A protein surface that mixes charged groups, nonpolar side chains and a strand with backbone available for pairing poses a chemical problem: a binder must cover the greasy parts while compensating the polar ones for the water they lose. Here that surface belongs to sensory transduction protein regX3 from Alphaproteobacteria, and the binder is a nanobody. Every structure and binding outcome below comes from computation, not from experiment.

Target sequence: MLLARLRAQLRQHEQSEEAVFTIGPYTFRPSAKLLVDGKGSKIRLTEKETSILKFLYRAGEKVITREVLLHEVWGYNAGITTHTLETHIYRLRQKIERDPSNAQLLVTEGGGYKLVP

Starting nanobody: EVQLVESGGGVVQPGGSLRLSCAASGFTVSRSTMYWYRQAAGIERELIARIRSNGNTKYVDSVKGRFTISRDNSENTMYLQMNSLRAEDTGLYYCAAIVDEERPNIMNFYWGQGTLVTVSS

Folding the sequences together gives this model.
Amino acid sequence: MLLARLRAQLRQHEQSEEAVFTIGPYTFRPSAKLLVDGKGSKIRLTEKETSILKFLYRAGEKVITREVLLHEVWGYNAGITTHTLETHIYRLRQKIERDPSNAQLLVTEGGGYKLVP
Amino acid sequence: EVQLVESGGGVVQPGGSLRLSCAASGFTVSRSTMYWYRQAAGIERELIARIRSNGNTKYVDSVKGRFTISRDNSENTMYLQMNSLRAEDTGLYYCAAIVDEERPNIMNFYWGQGTLVTVSS
């Protein structure tokens, strides 16, 4: 009984702290702010870039409007604008898209963005 | 149609209390992240409290210990209990919500119209 409870707590802890996601050719480790491709090359992310990818990934390809992203990623600083978000999306695309001008992973749609992992 | 309607604002003396309500229609409050914002004259609208669908809350430092965000799922209503009110709490208070919609398959952000709170001697 106690051992099974400890194992359940460890599984929850590992899942929450070491969650690993697949985005296109990358393995995404949000806790490490890191993307790693199949050749082991590393792409480091800022805190905000990580938050954007994590939120979009967990939305399951649902379109997330610009205003939702602004409030979820920057929510406590009302002076942040859509320009700030657009700048971060641009930088993310430079990092993750094979052709940033023709995005396949981080897609603009319906007044917002979605992630197609 | 999603609507958010605030009520409960008014005039109160320093040290007093008010309870704001945010009645929601068109979505279920228990399944949404919801917010209280305030806007004082000459200042940008600022977030003061958030409640997530799982019940987790967060407050800006200036209201911690004085304000409590809560919800009543049976009334589909969010509340802000404001205690120990100060002059700097004067402002227009808005509720807001993230609503997960199915048609189209999108997450949208919605605002209420605001309710005025005045703290004055």
């Amino acid at each position: 009984m106690l051992l099974a409870r400890l194992r359940a707590q460890l599984r929850q802890h590992e899942q929450s702290e070491e969650a690993v996601f697949t985005i296109g050719p990358y393995t995404f480790r949000p806790s490490a702010k890191l993307l790693v491709d199949g050749k082991g090359s590393k792409i480091r992310l800022t805190e905000k870039e990580t938050s954007i990818l994590k939120f979009l990934y967990r939305a399951g390809e649902k379109v997330i409007t610009r205003e939702v992203l602004l409030h979820e990623v920057w929510g406590y600083n009302a002076g942040i604008t859509t320009h700030t978000l657009e700048t971060h999306i641009y930088r993310l695309r430079q990092k993750i898209e094979r052709d940033p001008s023709n995005a396949q992973l981080l897609v603009t749609e319906g007044g917002g963005y979605k992630l197609v992992p | 149609e999603v609507q958010l309607v605030e009520s409960g604002g008014g005039v109160v003396q320093p040290g007093g209390s008010l309870r704001l309500s945010c009645a929601a229609s068109g979505f279920t409050v228990s399944r949404s992240t919801m917010y209280w914002y305030r806007q004082a004259a000459g200042i940008e609208r600022e977030l003061i409290a958030r409640i997530r669908s799982n019940g987790n809350t967060k407050y800006v430092d200036s209201v911690k210990g004085r304000f409590t965000i809560s919800r009543d799922n049976s009334e589909n209503t969010m509340y802000l209990q404001m205690n120990s009110l100060r002059a700097e709490d004067t402002g227009l208070y808005y509720c807001a919500a993230i609503v997960d919609e199915e048609r189209p398959n999108i997450m949208n952000f919605y605002w209420g119209q605001g309710t005025l709170v005045t703290v004055s001697s």

Numbering runs sequentially along each chain, with no antibody scheme. Target residues are always marked as such; all others belong to the binder.

In the starting model, Asn105 and Met107 of the CDR3 loop pair their backbone with target Val63 and Thr65. Ile98 and Phe109 lie against a helix bearing target Glu67, Val68, His71 and Glu72, and framework residues reach target Tyr76. Each variant is built on the best design so far, called the reference, and compared with it.

With p.Thr33Pro + p.Ile98Leu + p.Glu101Asp + p.Met107Phe introduced, predicted affinity falls sharply. In the reference, Thr33 of CDR1 grazes target Glu72, Ile98 covers target Val68 and Glu72, and the Glu101 backbone hydrogen-bonds to target Lys62. Met107 fits among target Phe55, Lys62, Ile64 and Val68. A rigid ring may fit there less easily, or proline may distort CDR1, but the variant has no reliable pose in which to check.

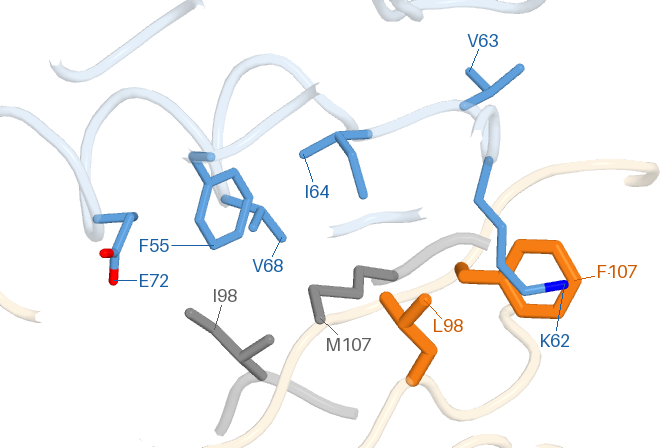
The p.Met107Phe + p.Ile98Leu mutations near target Phe55, Ile64 and Val68, with old side chains gray, new ones orange and target residues blue. Only one of the repeated predictions is pictured each time, with dashes for its possible hydrogen bonds; only those that persist from model to model count as bonds in the text.

The predicted outcome of p.Arg52Lys + p.Ile98Leu is a much less stable complex. Arg52 in CDR2 forms a salt bridge with target Glu72, which Ile98 also touches. Lysine keeps the charge but has less reach and fewer hydrogen-bond donors. That could matter, although the variant cannot be placed confidently and the two mutations cannot be separated.

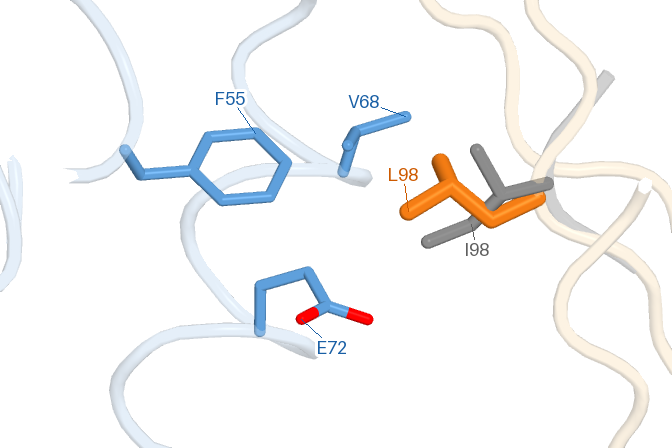
The p.Ile98Leu mutation, overlaid on the reference pose, beside target Val68 and Glu72.

Within the binder, p.Thr33Tyr + p.Ile106Phe greatly decreases predicted affinity. Both mutations add aromatic bulk, one beside target Glu72 and the other where CDR3's Ile106 rests on target Val63 and Thr65. Crowding near the paired backbones is plausible, but no dependable structure emerges to show it.

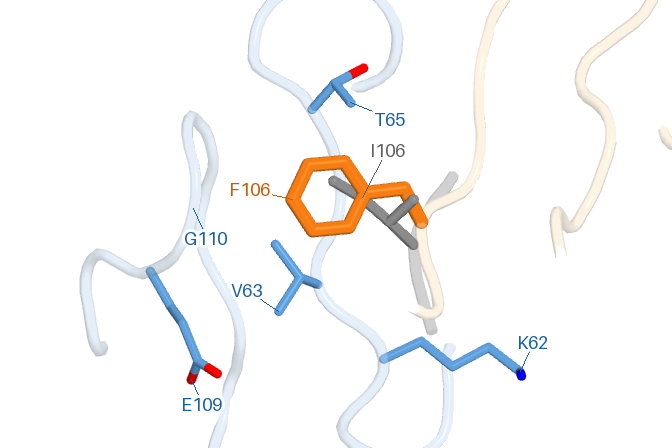
The p.Ile106Phe mutation beside target Val63 and Thr65.

If we introduce p.Ile98Tyr + p.Phe109Leu, the model gives far looser binding. The original CDR3 residues share target Val68, with Phe109 also covering target Glu67 and His71. Enlarging one and shrinking the other may spoil their joint fit to the helix, though the new contacts are unresolved.

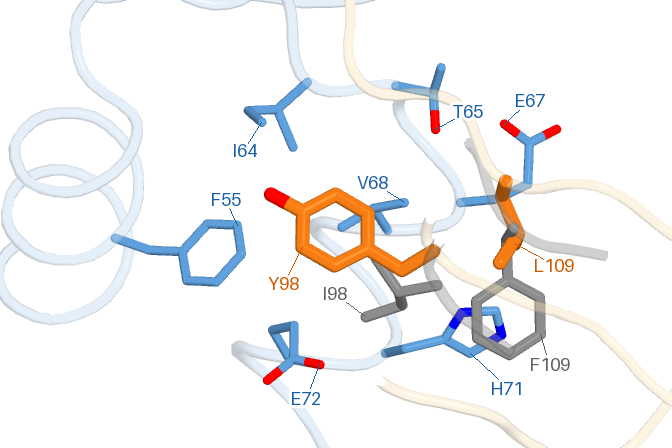
The p.Ile98Tyr + p.Phe109Leu mutations with target Glu67, Val68, His71 and Glu72.

If p.Asp100Tyr + p.Asn108Ala goes ahead, the reference is predicted to be outperformed. In CDR3, Tyr100 gives up the salt bridge from Asp100 to target Lys62 but still lies against that lysine. Ala108, like the asparagine, only brushes target Thr65 and Val68. Glu101 and Asn105 also lose their hydrogen bonds to target Lys62, so the contacts alone do not explain the gain. Perhaps a ring against the lysine's hydrocarbon stem is worth more than polar bonds that compete with water. Both mutations are carried forward.

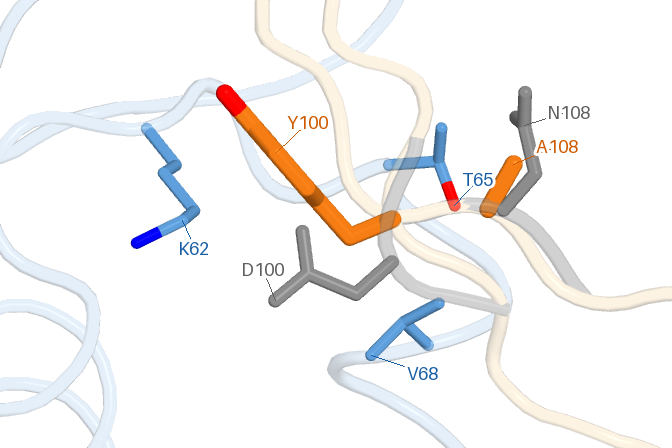
The p.Asp100Tyr + p.Asn108Ala mutations with target Lys62, Thr65 and Val68.

As for p.Thr33Lys + p.Tyr35Phe + p.Ile98Leu + p.Phe109Leu, predicted binding improves. Lys33 gains a salt bridge to target Glu72 as Arg52 loses its own. Also in CDR1, Phe35 lacks the hydroxyl that bonded to that glutamate and settles against target His71. Leu98 keeps the partners of isoleucine, while Leu109 retains target Glu67 and His71 but releases target Val68. Asn105 gains a hydrogen bond to the backbone of target Glu61, although it and Met107 slip off target Lys62.

The new charge pair may drive the gain, but no mutation is isolated. Both leucines appear in earlier, losing variants, so a poor combination need not condemn each member. This design becomes the reference.

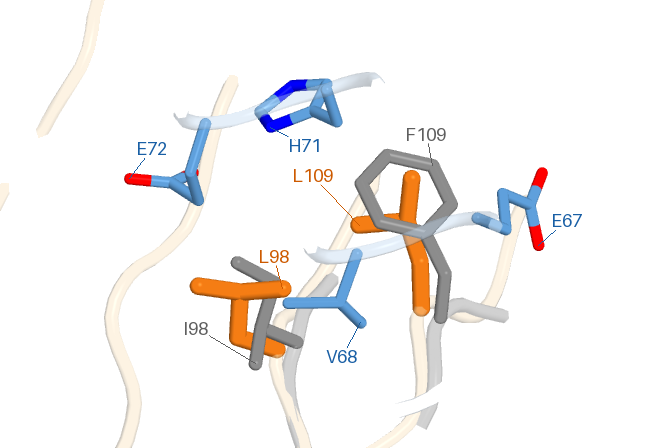
The p.Ile98Leu + p.Phe109Leu mutations with target Glu67, Val68, His71 and Glu72.

With p.Arg31Lys + p.Lys33Ile + p.Tyr100Asp + p.Met107Ile introduced, computed affinity drops steeply. Arg31 in CDR1 has no steady contact to lose, whereas Tyr100 touches target Lys62 and Met107 touches target Ile64. No trustworthy pose results, but isoleucine cannot replace the Lys33 salt bridge to target Glu72, making that mutation one suspect.

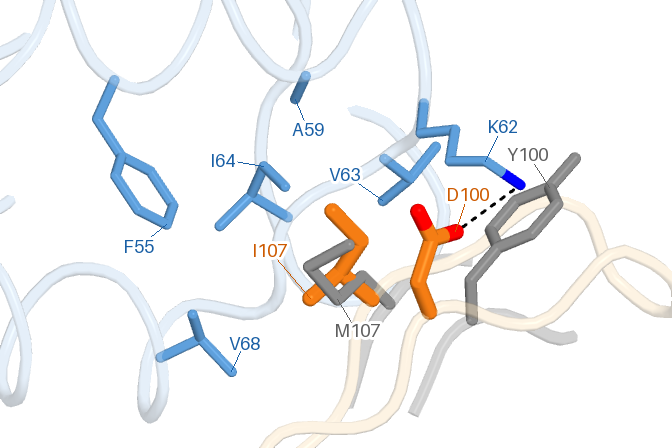
The p.Tyr100Asp + p.Met107Ile mutations near target Lys62 and Ile64.

The modelled outcome of p.Thr57Ile + p.Pro104Arg + p.Ile106Val + p.Met107Ile is a more stable complex. Ile107 preserves the backbone pairing and the contact with target Ile64, and adds packing against target Lys62. Val106 stays on target Val63 but leaves target Thr65. Arg104 in CDR3 merely skims target Gly110, and position 57 in CDR2 has no lasting contact before or after. Beta-branched residues favor extended backbones, so Ile107 may suit this strand-like segment, though its share is uncertain. All four mutations enter the reference.

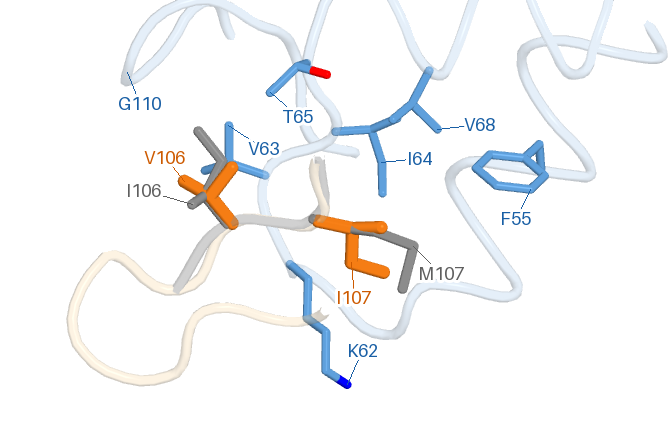
The p.Ile106Val + p.Met107Ile mutations along target Lys62, Val63, Ile64 and Thr65.

Within the binder, p.Lys33Val + p.Ile107Leu decreases predicted affinity. Val33 abandons target Glu72. Leu107 keeps the backbone bonds and target Ile64 but loses target Lys62. Elsewhere, Leu98 parts from target Glu72 and framework Arg45 from target Tyr76, suggesting that the loosening spreads beyond the mutated sites.

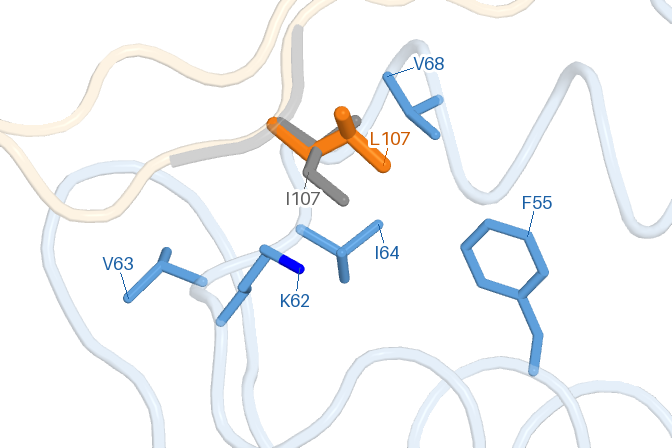
The p.Ile107Leu mutation beside target Lys62, Val63 and Ile64.

If we introduce p.Phe35Asp + p.Asn105Glu + p.Ile107Leu + p.Ala108Tyr, we can expect much looser binding. One acid replaces the ring on target His71, near target Glu72, and another replaces the amide bonded to the backbone of target Glu61. Charge repulsion is therefore possible, as is a poorer fit of Leu107 and bulky Tyr108 around target Ile64 and Thr65. The pose is too uncertain to decide.

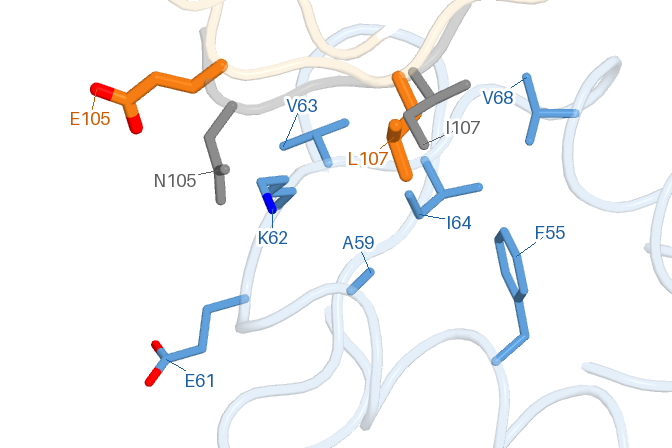
The p.Asn105Glu + p.Ile107Leu mutations near target Glu61, Lys62 and Ile64.

If p.Phe35Asn + p.Tyr100Gln goes ahead, the reference remains by far the better predicted binder. Asn35 exchanges packing against target His71 for a hydrogen bond to it, and Gln100 still touches target Lys62. Arg45 leaves target Tyr76, and Asn105 loses its bond to target Glu61. One new hydrogen bond apparently cannot repay these losses and the removal of two aromatic surfaces.

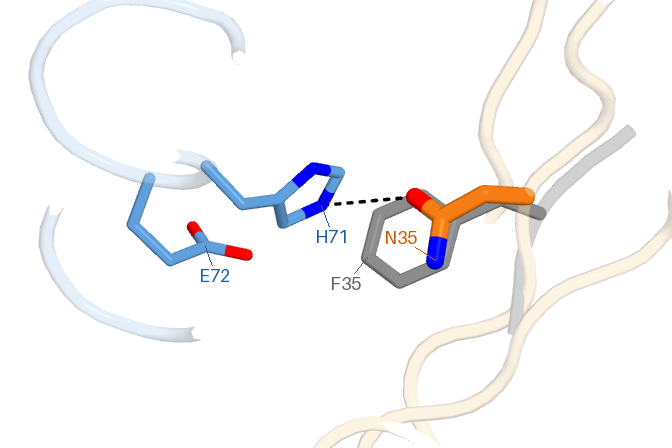
The p.Phe35Asn mutation beside target His71 and Glu72.

As for p.Lys33Ser + p.Arg104Asp + p.Asn105Gln + p.Ile107Val, modelled binding suffers badly. Ser33 loses the salt bridge to target Glu72, and Arg52 resumes that pairing without rescuing the variant. Asp104 loses the faint contact with target Gly110. Gln105 keeps its backbone bond to target Val63 but lets go of target Glu61 and Lys62, hinting that amide length matters. Val107 retains the contacts of isoleucine, so the visible damage lies mainly at positions 33 and 105.

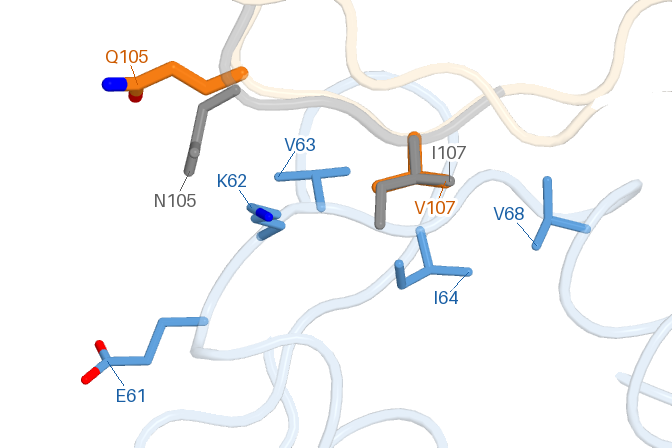
The p.Asn105Gln + p.Ile107Val mutations with target Glu61, Lys62, Val63 and Ile64.

With p.Ile107Asn + p.Leu109Phe introduced, predicted affinity plunges. Asparagine puts a polar amide where isoleucine meets target Lys62 and Ile64, while phenylalanine enlarges the side chain facing target Glu67 and His71. The starting design accommodates Phe109, so lost hydrophobic contact at 107 seems the likelier cause, though no credible pose confirms it.

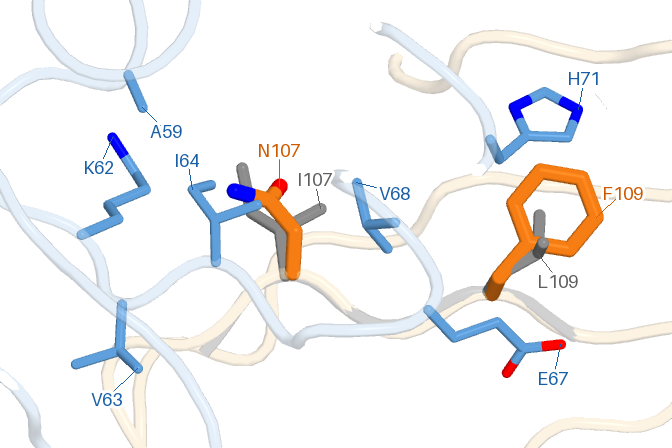
The p.Ile107Asn + p.Leu109Phe mutations, overlaid on the reference pose, near target Ile64, Glu67 and His71.

The computed outcome of p.Phe35Asn + p.Ile107Tyr is a strongly destabilized complex. Asn35 hardly reaches target His71, and Asn105 loses its bond to target Glu61. Tyr107 keeps the contacts of isoleucine and even adds a backbone hydrogen bond to target Thr65. Both Asn35 variants fare very poorly, which suggests that the ring at 35 matters.

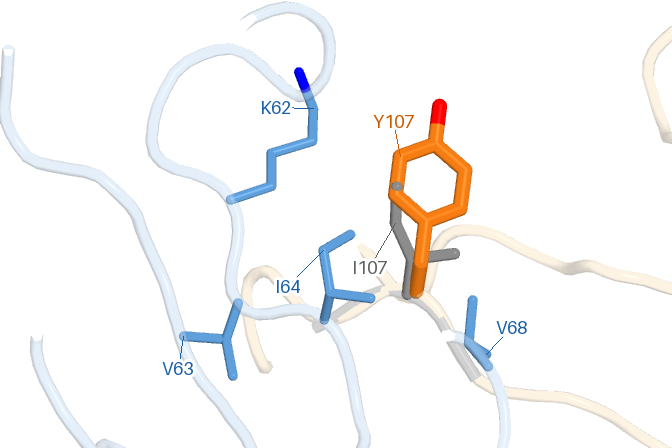
The p.Ile107Tyr mutation beside target Lys62, Val63 and Ile64.

Within the binder, p.Phe35Leu + p.Leu98Arg + p.Asn105Phe + p.Leu109Trp greatly lowers expected affinity. Around target His71, position 35 loses its ring while 109 grows considerably. Arg98 brings charge to a nonpolar contact with target Val68, and the Phe105 side chain cannot hydrogen-bond to target Glu61. Without a settled pose, any of these could be responsible.

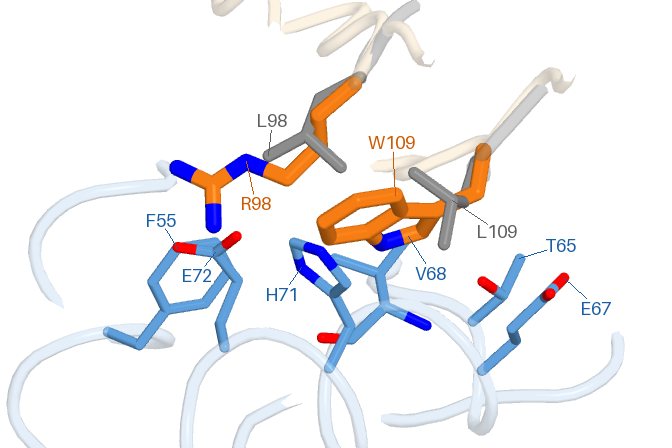
The p.Leu98Arg + p.Leu109Trp mutations, overlaid on the reference pose, near target Glu67, Val68, His71 and Glu72.

If we introduce p.Lys33Ile + p.Phe35Tyr + p.Tyr100Asp + p.Arg103Glu, the prediction is far looser binding. Tyr35 stays on target His71 and regains its hydrogen bond to target Glu72, while Asp100 restores the salt bridge to target Lys62. However, Ile33 loses the bridge to target Glu72. Position 103 in CDR3 makes no steady contact either way, but the overall shift toward negative charge may be unfavorable at a site with several glutamates.

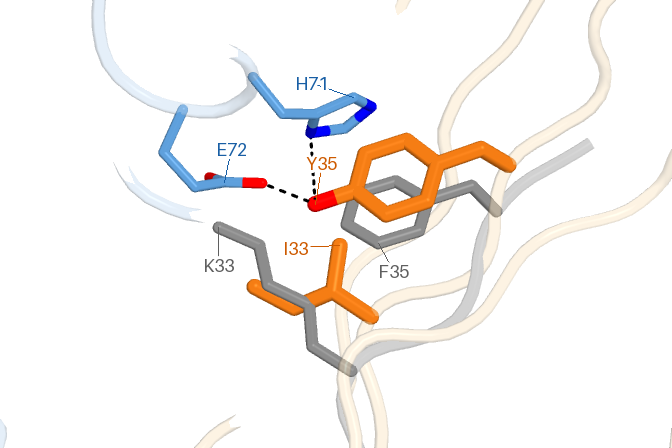
The p.Lys33Ile + p.Phe35Tyr mutations with target His71 and Glu72.

If p.Thr28Ala + p.Lys33Ile + p.Phe35Tyr + p.Leu98Ile goes ahead, the reference is still predicted to be the better binder. Position 28 in CDR1 remains without a steady partner, and Ile98 preserves the contacts of leucine. Ile33 only grazes target Glu72, and framework Tyr37 loses its packing against target His71. Again, the hydrogen bond from Tyr35 to target Glu72 seems an inadequate substitute for the lysine's charge.

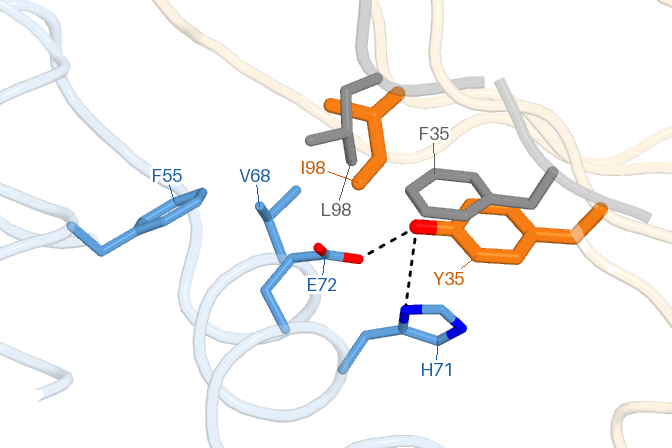
The p.Phe35Tyr + p.Leu98Ile mutations with target Val68, His71 and Glu72.

As for p.Tyr100Trp + p.Asn105Asp + p.Val106Phe + p.Ile107Leu, predicted binding suffers severely. All four reference residues lie along the stretch from target Glu61 to target Thr65. Aspartate lacks the donor group of asparagine, the larger rings may crowd target Lys62 and Val63, and leucine removes beta branching. These remain inferences, because the variant's placement is unreliable.

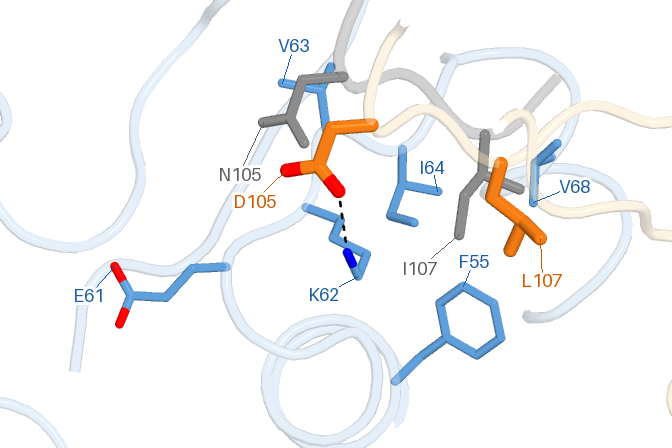
The p.Asn105Asp + p.Ile107Leu mutations near target Glu61, Lys62, Val63 and Ile64.

The best design overall carries p.Thr33Lys + p.Tyr35Phe + p.Thr57Ile + p.Ile98Leu + p.Asp100Tyr + p.Pro104Arg + p.Ile106Val + p.Met107Ile + p.Asn108Ala + p.Phe109Leu. Its interface is modelled with confidence, and it is predicted to bind far better than the start.

Final sequence: EVQLVESGGGVVQPGGSLRLSCAASGFTVSRSKMFWYRQAAGIERELIARIRSNGNIKYVDSVKGRFTISRDNSENTMYLQMNSLRAEDTGLYYCAALVYEERRNVIALYWGQGTLVTVSS

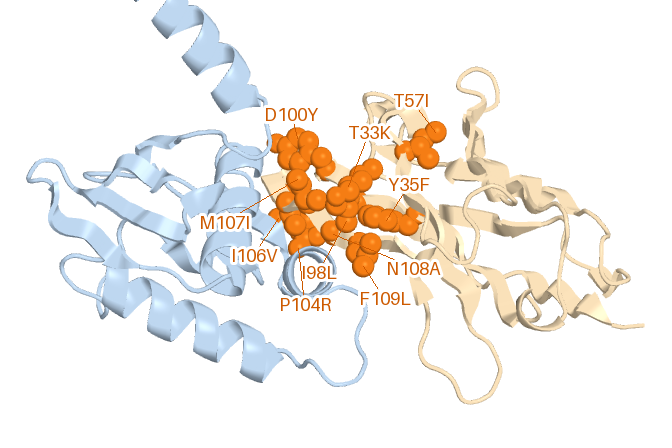
The whole final complex, with the target pale blue, the binder pale orange and side chains that differ from the start as orange spheres.

The predictions favor a binder that holds both the target's strand and its helix, although mutations always come in groups here and individual preferences are inferred. Along the strand, they favor backbone pairing from positions 105 and 107 to target Val63 and Thr65. Supporting it are a short neutral amide at 105, compact beta-branched hydrophobes at 106 and 107 (valine and isoleucine, respectively), and tyrosine at 100 against target Lys62.

At the helix, they favor lysine at 33 for target Glu72, phenylalanine at 35 for target His71, and leucines at 98 and 109. Framework Tyr37 and Trp111 add hydrogen bonds to target His71 and Glu67, respectively, and join Arg45 around target Tyr76.

They disfavor removing the positive charge at 33, placing small polar residues at 35 or 107, and introducing acids at 105 or bulky rings at 106. An extra hydrogen bond or salt bridge is no guarantee of better predicted binding when it comes at the expense of these contacts.